# Editing a nanobody against Protein yippee-like

The target is Protein yippee-like: MAPRGGTAQAEQHARTFRSYLPMGVRTYSCIHCRAHLADHHQLISKSFQGSQGRAYLFNSVVNVGCGPAEERVLLTGLHAVADIYCESCKTTLGWKYEHAFETSQKYKEGKYIIEVAHMVKENCWE

The starting nanobody, numbered sequentially along its chain: EVQLVESGGGLVQPGGSLRLSCAASGFTFRIESMAWFRQAPGKEREFVAESTRGGFIEYGASVVGRFTMSRDDSKNTVYLQMNSLRAEDTAVYYCAAATRIGRGRYTQYWGQGTLVTVSS

This is the structural model for those sequences.
């Protein structure tokens, strides 16, 4: 039996939030608690506005919780929409399109809107 | 009688600005959303902007950063501020509203349109 040489690993991650994005890419973090939220590569559209100004549509996010979905009637058909919040600090971030019933709107389904006012840019932005 | 009345269209030079208004009246049910669409001659109707109650707005990709939609809920009126206008923005602009008219039922209303011409 060969004993394994121990390697001391110092984990730098103080557990302020559950998931970390890769360090080599441009990212967005929660403005209040700096939890990672989204990879810039996941940005789909900047064509939205929330109650506090501009908002971005992301294909995927991390460290984000969802409230209950509610129906909203849009000119393009019925949508189911849930408020979203930072899972670490509970600040409101925006909303998620849980379902879009019309084919022309399916690009939003399962996607997340985060208001720019709730984010800071981190990593590789220059 | 339900009415959507657009106003503010006209002739403007490239790079100029124009503000459209749409006043809604005669609705029995709460208006869930209001939107602007446009249609240029020979083209399909294009989504421009949509505002839902609570101030949430979506813009069409061709106008984001140049157009700003706002809403006055006390008057059931929406506005479209159009800046940095281009020839490609020439179209008839339509106001539309969506309302829930019962459990699981919705309908749309459309205005008659207002013409915006962007030309030298």
């Amino acid at each position: 039996m060969a004993p394994r040489g121990g390697t001391a690993q110092a984990e730098q991650h103080a557990r302020t939030f559950r998931s970390y994005l890769p360090m080599g890419v441009r990212t967005y973090s929660c403005i209040h608690c700096r939890a990672h939220l989204a990879d810039h590569h996941q940005l789909i559209s900047k064509s939205f506005q929330g109650s506090q100004g501009r908002a971005y549509l992301f294909n995927s996010v991390v460290n984000v919780g969802c409230g209950p979905a509610e129906e909203r009637v849009l000119l393009t058909g019925l949508h189911a929409v849930a408020d979203i919040y930072c899972e670490s600090c509970k600040t409101t971030l925006g909303w998620k399109y849980e379902h879009a019933f019309e084919t022309s709107q399916k690009y939003k389904e399962g996607k997340y809107i985060i208001e720019v006012a709730h984010m800071v840019k981190e990593n590789c932005w220059e | 009688e339900v009415q959507l009345v657009e106003s503010g269209g006209g002739l403007v030079q490239p790079g100029g600005s124009l503000r459209l208004s749409c006043a809604a009246s005669g609705f029995t049910f709460r208006i869930e959303s209001m939107a602007w669409f446009r249609q240029a001659p020979g083209k399909e109707r294009e989504f421009v902007a949509e505002s839902t109650r609570g101030g949430f707005i979506e813009y069409g990709a061709s106008v984001v950063g140049r157009f700003t939609m706002s809403r006055d809920d006390s008057k059931n009126t929406v506005y479209l501020q159009m800046n940095s206008l281009r020839a490609e923005d020439t179209a008839v602009y339509y106001c539309a509203a969506a309302t829930r008219i019962g459990r699981g039922r919705y309908t749309q209303y459309w205005g008659q349109g207002t013409l915006v011409t962007v030309s030298s």

All structures and binding effects described here are computed, and none is measured.

## Variant 1

What happens when the binder changes threonine 52 to glutamine and tyrosine 59 to threonine, both in CDR2?

Result: Predicted affinity is about the same, so the starting sequence remains the working design. Gln52 rests against target Leu74, as threonine does. Thr59 keeps the backbone hydrogen bond with target Ser47 but loses tyrosine's packing there and its hydrogen bond to target Gln49. Those lost contacts seem dispensable, unless Gln52 compensates.

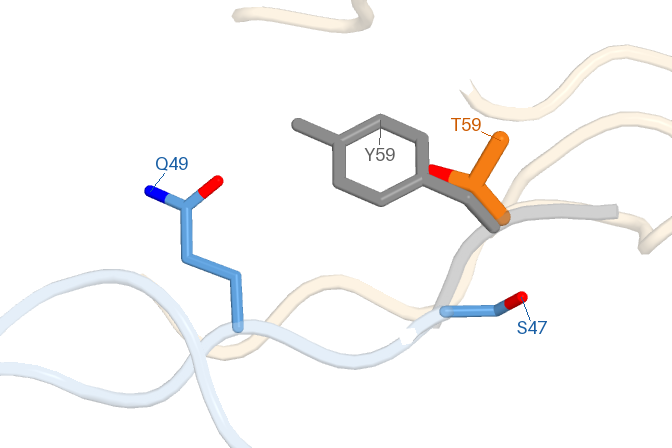
Tyrosine 59 to threonine beside target Ser47 and Gln49, with the old side chain gray, the new one orange and the target's residues blue. These views use one predicted model apiece and draw its polar contacts as dashes; the description keeps to bonds found in a majority of the models.

## Variant 2

How does the binder respond to the CDR1 edits glutamate 32 to tyrosine and serine 33 to alanine?

Result: Predicted affinity is far lower, and both edits are dropped. In the working design, Glu32 packs against target Val73, while Ser33 hydrogen-bonds to that residue's backbone. Alanine lacks the hydroxyl for this bond, and tyrosine adds bulk. Either could matter, but the variant cannot be placed reliably on the target.

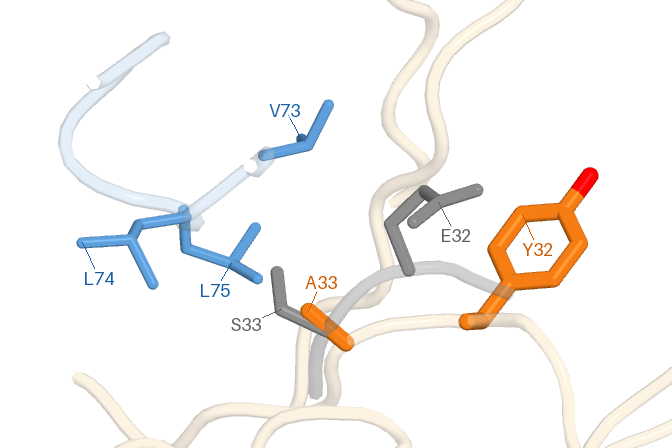
Serine 33 to alanine and glutamate 32 to tyrosine, near target Val73, Leu74 and Leu75.

## Variant 3

What follows from changing the binder's tyrosine 59 to alanine alone?

Result: The edit is computed to be strongly unfavorable and is discarded. No dependable bound structure emerges. Alanine could in principle keep the backbone bond to target Ser47, so the contacts do not fully explain the loss. Since threonine is tolerated in variant 1, this position may need more than a methyl group, perhaps to favor an extended backbone.

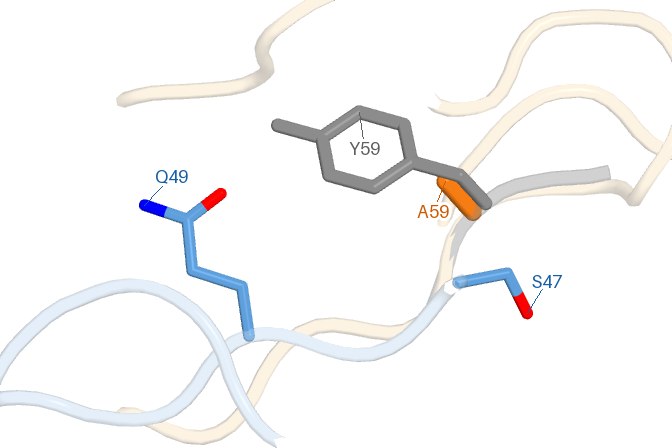
Tyrosine 59 to alanine, with target Ser47 and Gln49.

## Variant 4

What is the effect of glycine 55 to valine with phenylalanine 56 to tyrosine in the binder's CDR2?

Result: The pair is predicted to boost binding, and both edits enter the working design. Gly55 only grazes target Gln49 and Gly50, and Val55 extends that light contact to target Ser51. Tyr56 retains packing against target Gly50 and Trp95 but loses it against Arg72. These contacts offer no clear explanation. Valine may stiffen the loop, but neither edit can be credited alone.

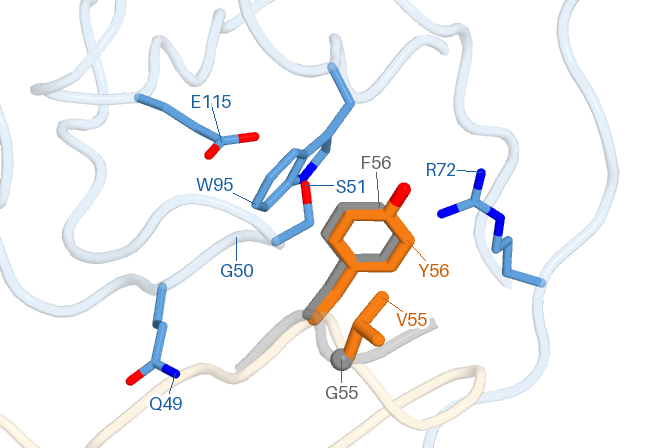
Phenylalanine 56 to tyrosine and glycine 55 to valine, near target Gln49, Gly50, Ser51, Arg72 and Trp95.

## Variant 5

How does the binder fare with serine 33 to alanine in CDR1 and glutamate 58 to glutamine in CDR2?

Result: Predicted affinity is much lower, so neither edit is kept. Ser33 in the working design hydrogen-bonds to the backbone of target Val73 and Leu75, whereas Ala33 hardly reaches them. Gln58 preserves contact with target Phe48 and Tyr107, but the salt bridge to target Lys108 becomes a hydrogen bond. The missing hydroxyl and the missing charge may both contribute.

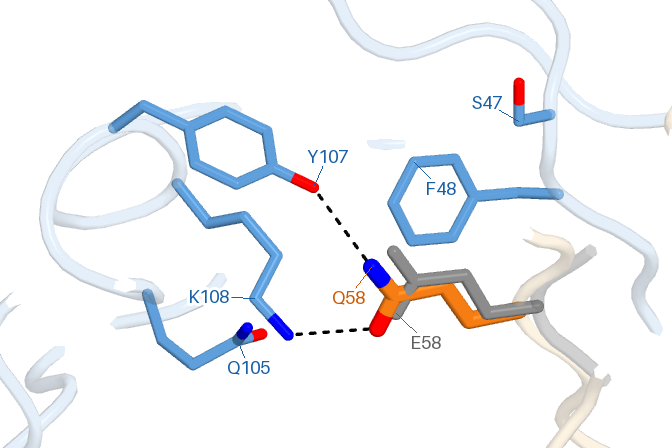
Glutamate 58 to glutamine, among target Phe48, Tyr107 and Lys108.

## Variant 6

What does enlarging the binder's valine 55 to isoleucine do?

Result: Predicted binding is essentially unchanged, and Val55 stays. The extra carbon turns a glancing touch into packing against Ser51 in a target loop. Serine is small and polar, so it probably offers little reward for additional hydrophobic surface.

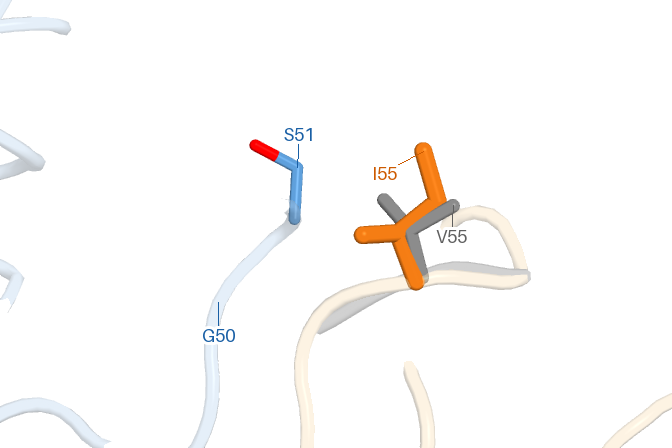
Valine 55 to isoleucine, beside target Gly50 and Ser51.

## Variant 7

What happens on changing glutamate 50 to tyrosine in the binder's CDR2?

Result: This edit is predicted to diminish binding greatly and is set aside. Glu50 lies against target Leu74 and Leu75 and hydrogen-bonds to the Leu75 backbone. A rigid, bulky ring may be unable to reproduce that fit, although the variant's placement is too uncertain to show a clash.

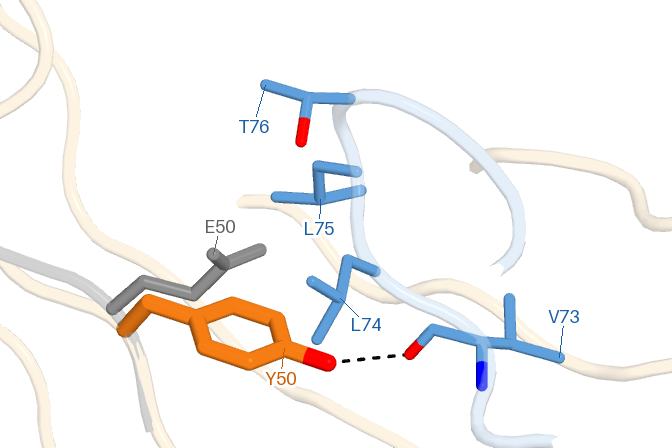
Glutamate 50 to tyrosine, along target Val73 through Thr76.

## Variant 8

How does the binder respond when glutamate 58 to glutamine accompanies glutamine 108 to phenylalanine in CDR3?

Result: The combination is computed to be unfavorable and is not adopted. Gln58 again gives up the salt bridge to target Lys108. Phe108 packs against target Val73 and Leu75 but cannot make glutamine's hydrogen bond to the Leu75 backbone.

Other contacts shift too. Binder Glu50 and Tyr56 gain hydrogen bonds to target Thr76 and Asp83, respectively, while binder Tyr56, Ala98 and Arg100 lose some packing. The lost charge is therefore only one plausible cause.

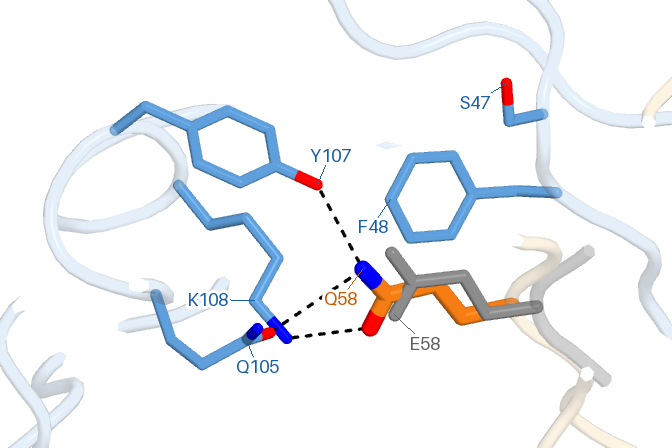
Glutamate 58 to glutamine, shown with target Phe48, Tyr107 and Lys108.

## Variant 9

What comes of trimming the binder's isoleucine 57 to valine in CDR2 and tyrosine 106 to alanine in CDR3?

Result: Predicted affinity is lower, and the working design stands. Val57 keeps isoleucine's backbone hydrogen bond and packing with target Gln49. Tyr106 covers target Val73 and Gly77, whereas Ala106 only brushes Val73. Losing the ring is the likelier cause, though the edits are not tested separately.

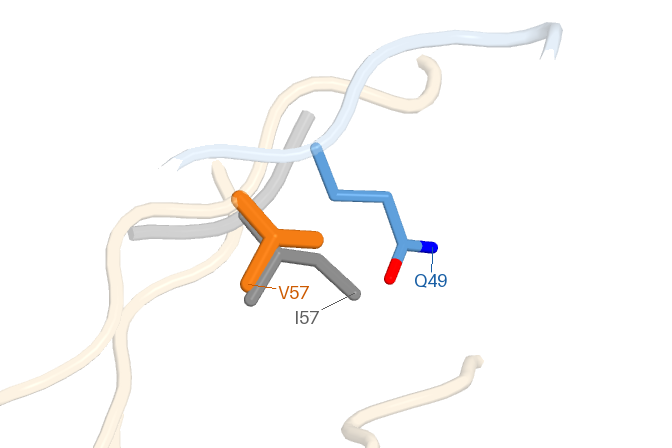
Isoleucine 57 to valine, next to target Gln49.

## Variant 10

What if the binder takes serine 33 to tyrosine together with tyrosine 59 to tryptophan?

Result: These edits are predicted to diminish binding sharply and are left out. The model finds no trustworthy binding arrangement. Ser33 bonds to the target backbone at Val73 and Leu75, where tyrosine may be too long to fit. Tryptophan could also disturb the backbone pairing of binder position 59 with target Ser47.

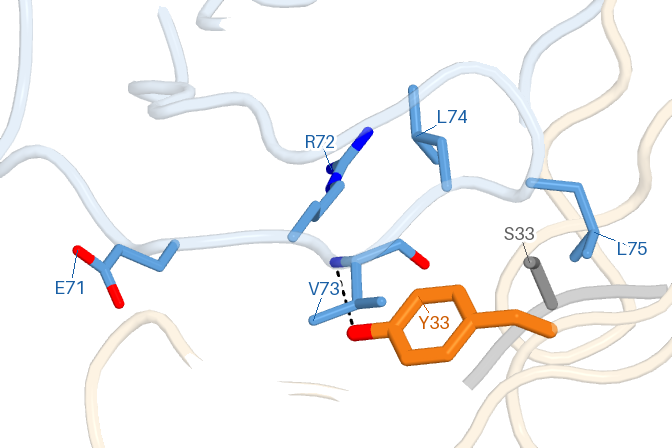
Serine 33 to tyrosine, alongside target Glu71 through Leu75.

## Variant 11

How do tyrosine 56 to phenylalanine and glutamate 58 to aspartate affect the binder?

Result: Together they are computed to be highly unfavorable, and neither is retained. The first removes a hydroxyl from the ring that meets target Gly50 and Trp95. The second shortens the acid that reaches target Tyr107 and Lys108. With the bound geometry uncertain, this variant alone cannot apportion the loss.

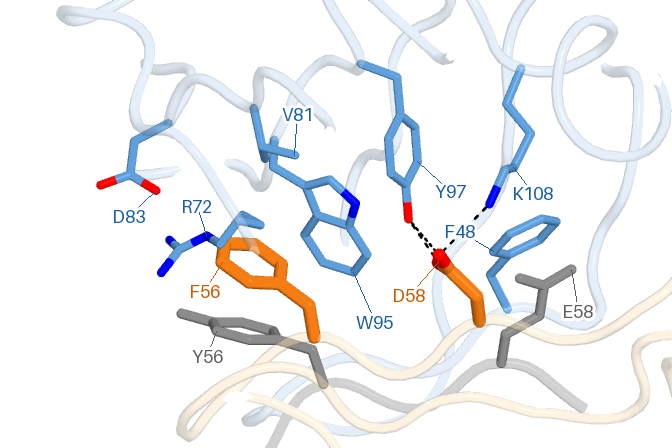
Glutamate 58 to aspartate and tyrosine 56 to phenylalanine, with target Phe48, Arg72, Trp95 and Lys108.

## Variant 12

What does glutamate 58 to aspartate do to the binder by itself?

Result: Predicted affinity is far lower, so Glu58 stays. Aspartate has the same charge but is one methylene shorter. It probably cannot lie against target Phe48 while reaching Tyr107 and Lys108, though there is no reliable structure to confirm this. The edit could be enough to account for variant 11.

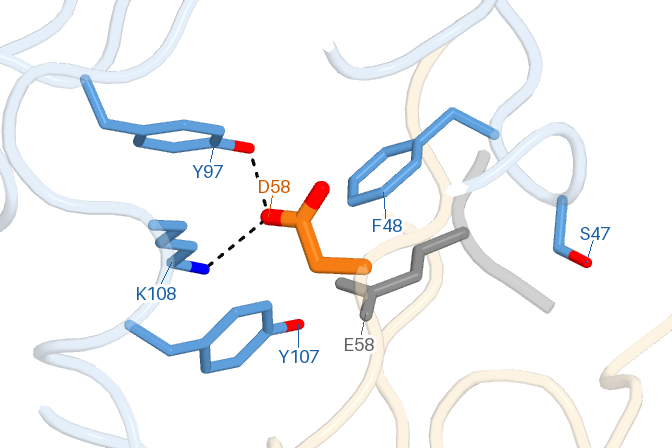
Glutamate 58 to aspartate, near target Phe48, Tyr107 and Lys108.

## Variant 13

What follows when the binder combines glutamate 58 to methionine with tyrosine 59 to threonine?

Result: The pair is predicted to diminish binding severely and is discarded. Its position on the target is unresolved. Methionine has length but no charge to pair with target Lys108, and is a poor hydrogen-bond partner for target Tyr107. Because Thr59 is tolerated in variant 1, albeit in another background, Met58 is the stronger suspect.

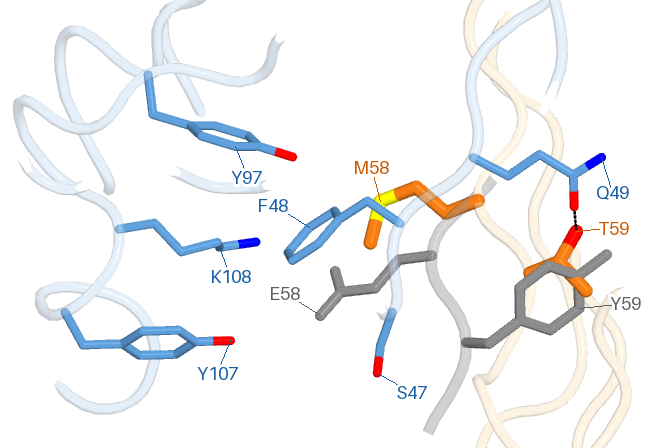
Glutamate 58 to methionine and tyrosine 59 to threonine, with target Ser47, Phe48, Gln49, Tyr107 and Lys108.

## Variant 14

How does the binder fare with glutamate 50 to proline plus glutamate 58 to aspartate?

Result: Predicted affinity is much lower, and neither edit carries forward. No convincing complex is modelled. Proline cannot supply glutamate's hydrogen bond to the backbone of target Leu75 and may distort the binder. However, Asp58 alone causes a large predicted loss, so proline's own cost is unknown.

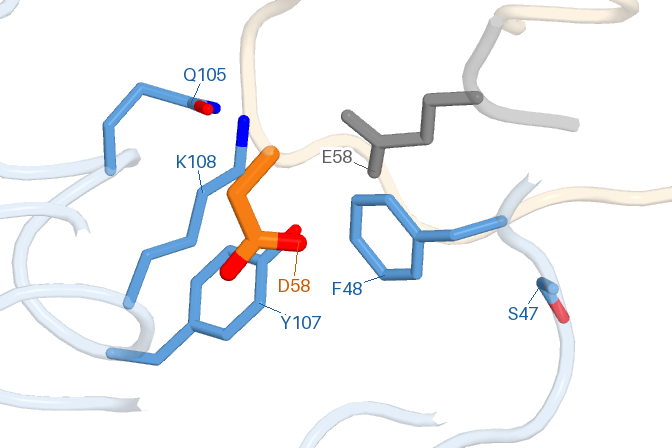
Glutamate 58 to aspartate, with the variant laid onto the working design's pose near target Phe48, Tyr107 and Lys108.

## Variant 15

What is the effect of changing the binder's tyrosine 56 to asparagine?

Result: The edit is computed to be roughly neutral, and Tyr56 remains. Asn56 loses the packing against target Gly50 but still meets target Trp95. An aromatic ring thus appears unnecessary here, perhaps because a flat amide can also rest against tryptophan.

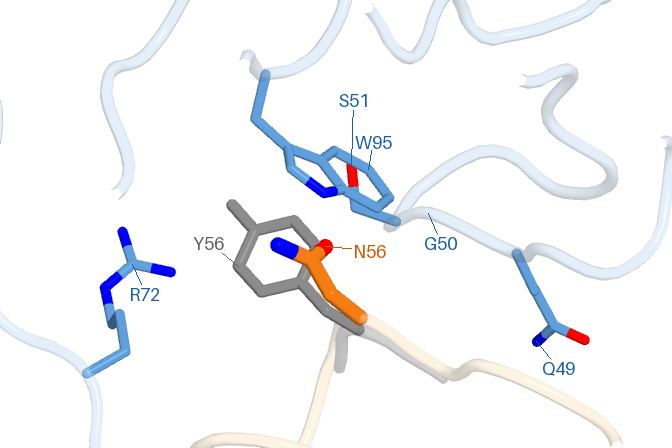
Tyrosine 56 to asparagine, beside target Gly50, Arg72 and Trp95.

## Variant 16

What happens when the binder pairs serine 33 to alanine with tyrosine 56 to phenylalanine?

Result: Predicted affinity is lower, and both edits are dropped. Ala33 forfeits hydrogen bonding to the backbone of target Val73 and Leu75. Phe56 stays against target Trp95 and trades Gly50 for Arg72. Since position 56 tolerates asparagine and every variant with Ala33 loses ground, the missing serine hydroxyl is the more plausible cause.

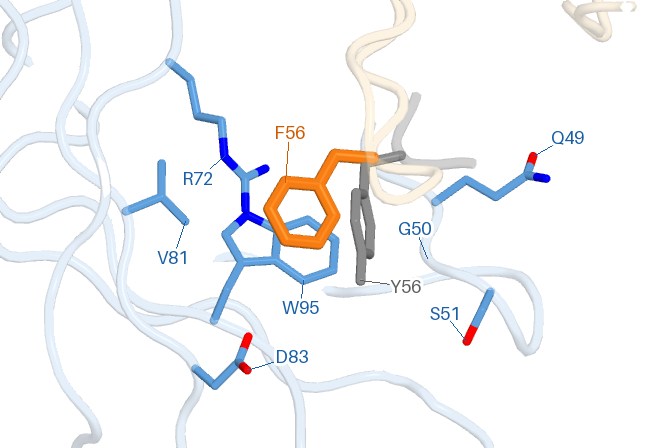
Tyrosine 56 to phenylalanine, near target Gly50, Arg72, Asp83 and Trp95.

## Variant 17

How does the binder respond to threonine 52 to phenylalanine in CDR2?

Result: Predicted affinity is far higher, and the edit joins the working design. Thr52 packs against target Leu74, while Phe52 spans both Leu74 and Arg72. Binder Ser33 gains packing against target Leu74, and binder Tyr56 against target Arg72. Binder Arg53 also no longer sits close to the like charge of target Arg72.

The ring probably covers the leucine and arginine side chains better than threonine or the glutamine of variant 1, and reduced repulsion may add to the gain.

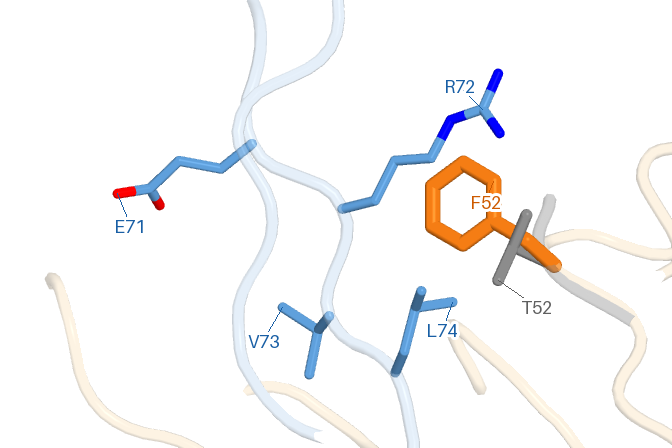
Threonine 52 to phenylalanine, alongside target Glu71, Arg72, Val73 and Leu74.

## What the target wants from a binder

The best design overall is: EVQLVESGGGLVQPGGSLRLSCAASGFTFRIESMAWFRQAPGKEREFVAESFRGVYIEYGASVVGRFTMSRDDSKNTVYLQMNSLRAEDTAVYYCAAATRIGRGRYTQYWGQGTLVTVSS

It carries threonine 52 to phenylalanine, glycine 55 to valine and phenylalanine 56 to tyrosine. Its interface is modelled with confidence, and its predicted affinity is far higher than that of the starting design.

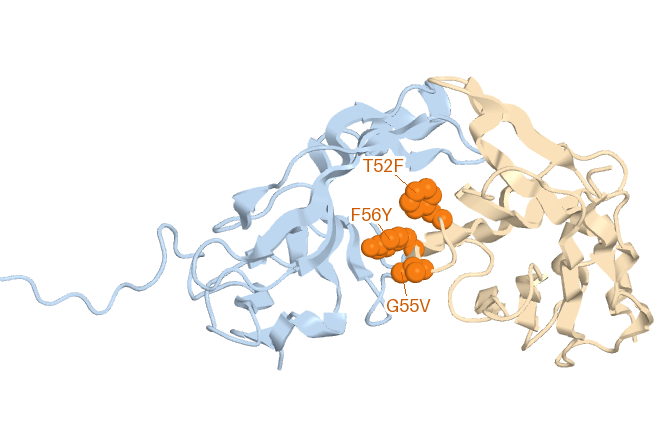
The whole final complex, with the target pale blue, the binder pale orange and side chains that differ from the start as orange spheres.

Along target Glu71 to Thr76, the predictions favor hydrophobic cover combined with hydrogen bonds to the backbone. The clearest gain is an aromatic ring at binder position 52, against target Arg72 and Leu74. Binder Glu50 and, on evidence from paired edits, the small Ser33 are favored as backbone partners. Binder Ala35, Phe37, Ala96, Ala98 and Gln108 surround target Leu75. Binder Tyr106 covers target Val73, and binder Arg100 pairs with target Glu71.

At the target's Ser47 to Ser51 loop, the predictions favor backbone pairing through binder Ile57 and Tyr59. Between them, binder Glu58 has both the length and the charge to engage target Tyr107 and Lys108. Binder Val55 and Tyr56 help as a pair, though isoleucine at 55 or asparagine at 56 serves about as well.

The predictions argue against shortening Glu58, putting tyrosine at 50 or cutting Tyr59 to alanine in the binder. Less directly, they also disfavor neutralizing its Glu58, replacing Ser33 with alanine or tyrosine, and removing the ring of Tyr106.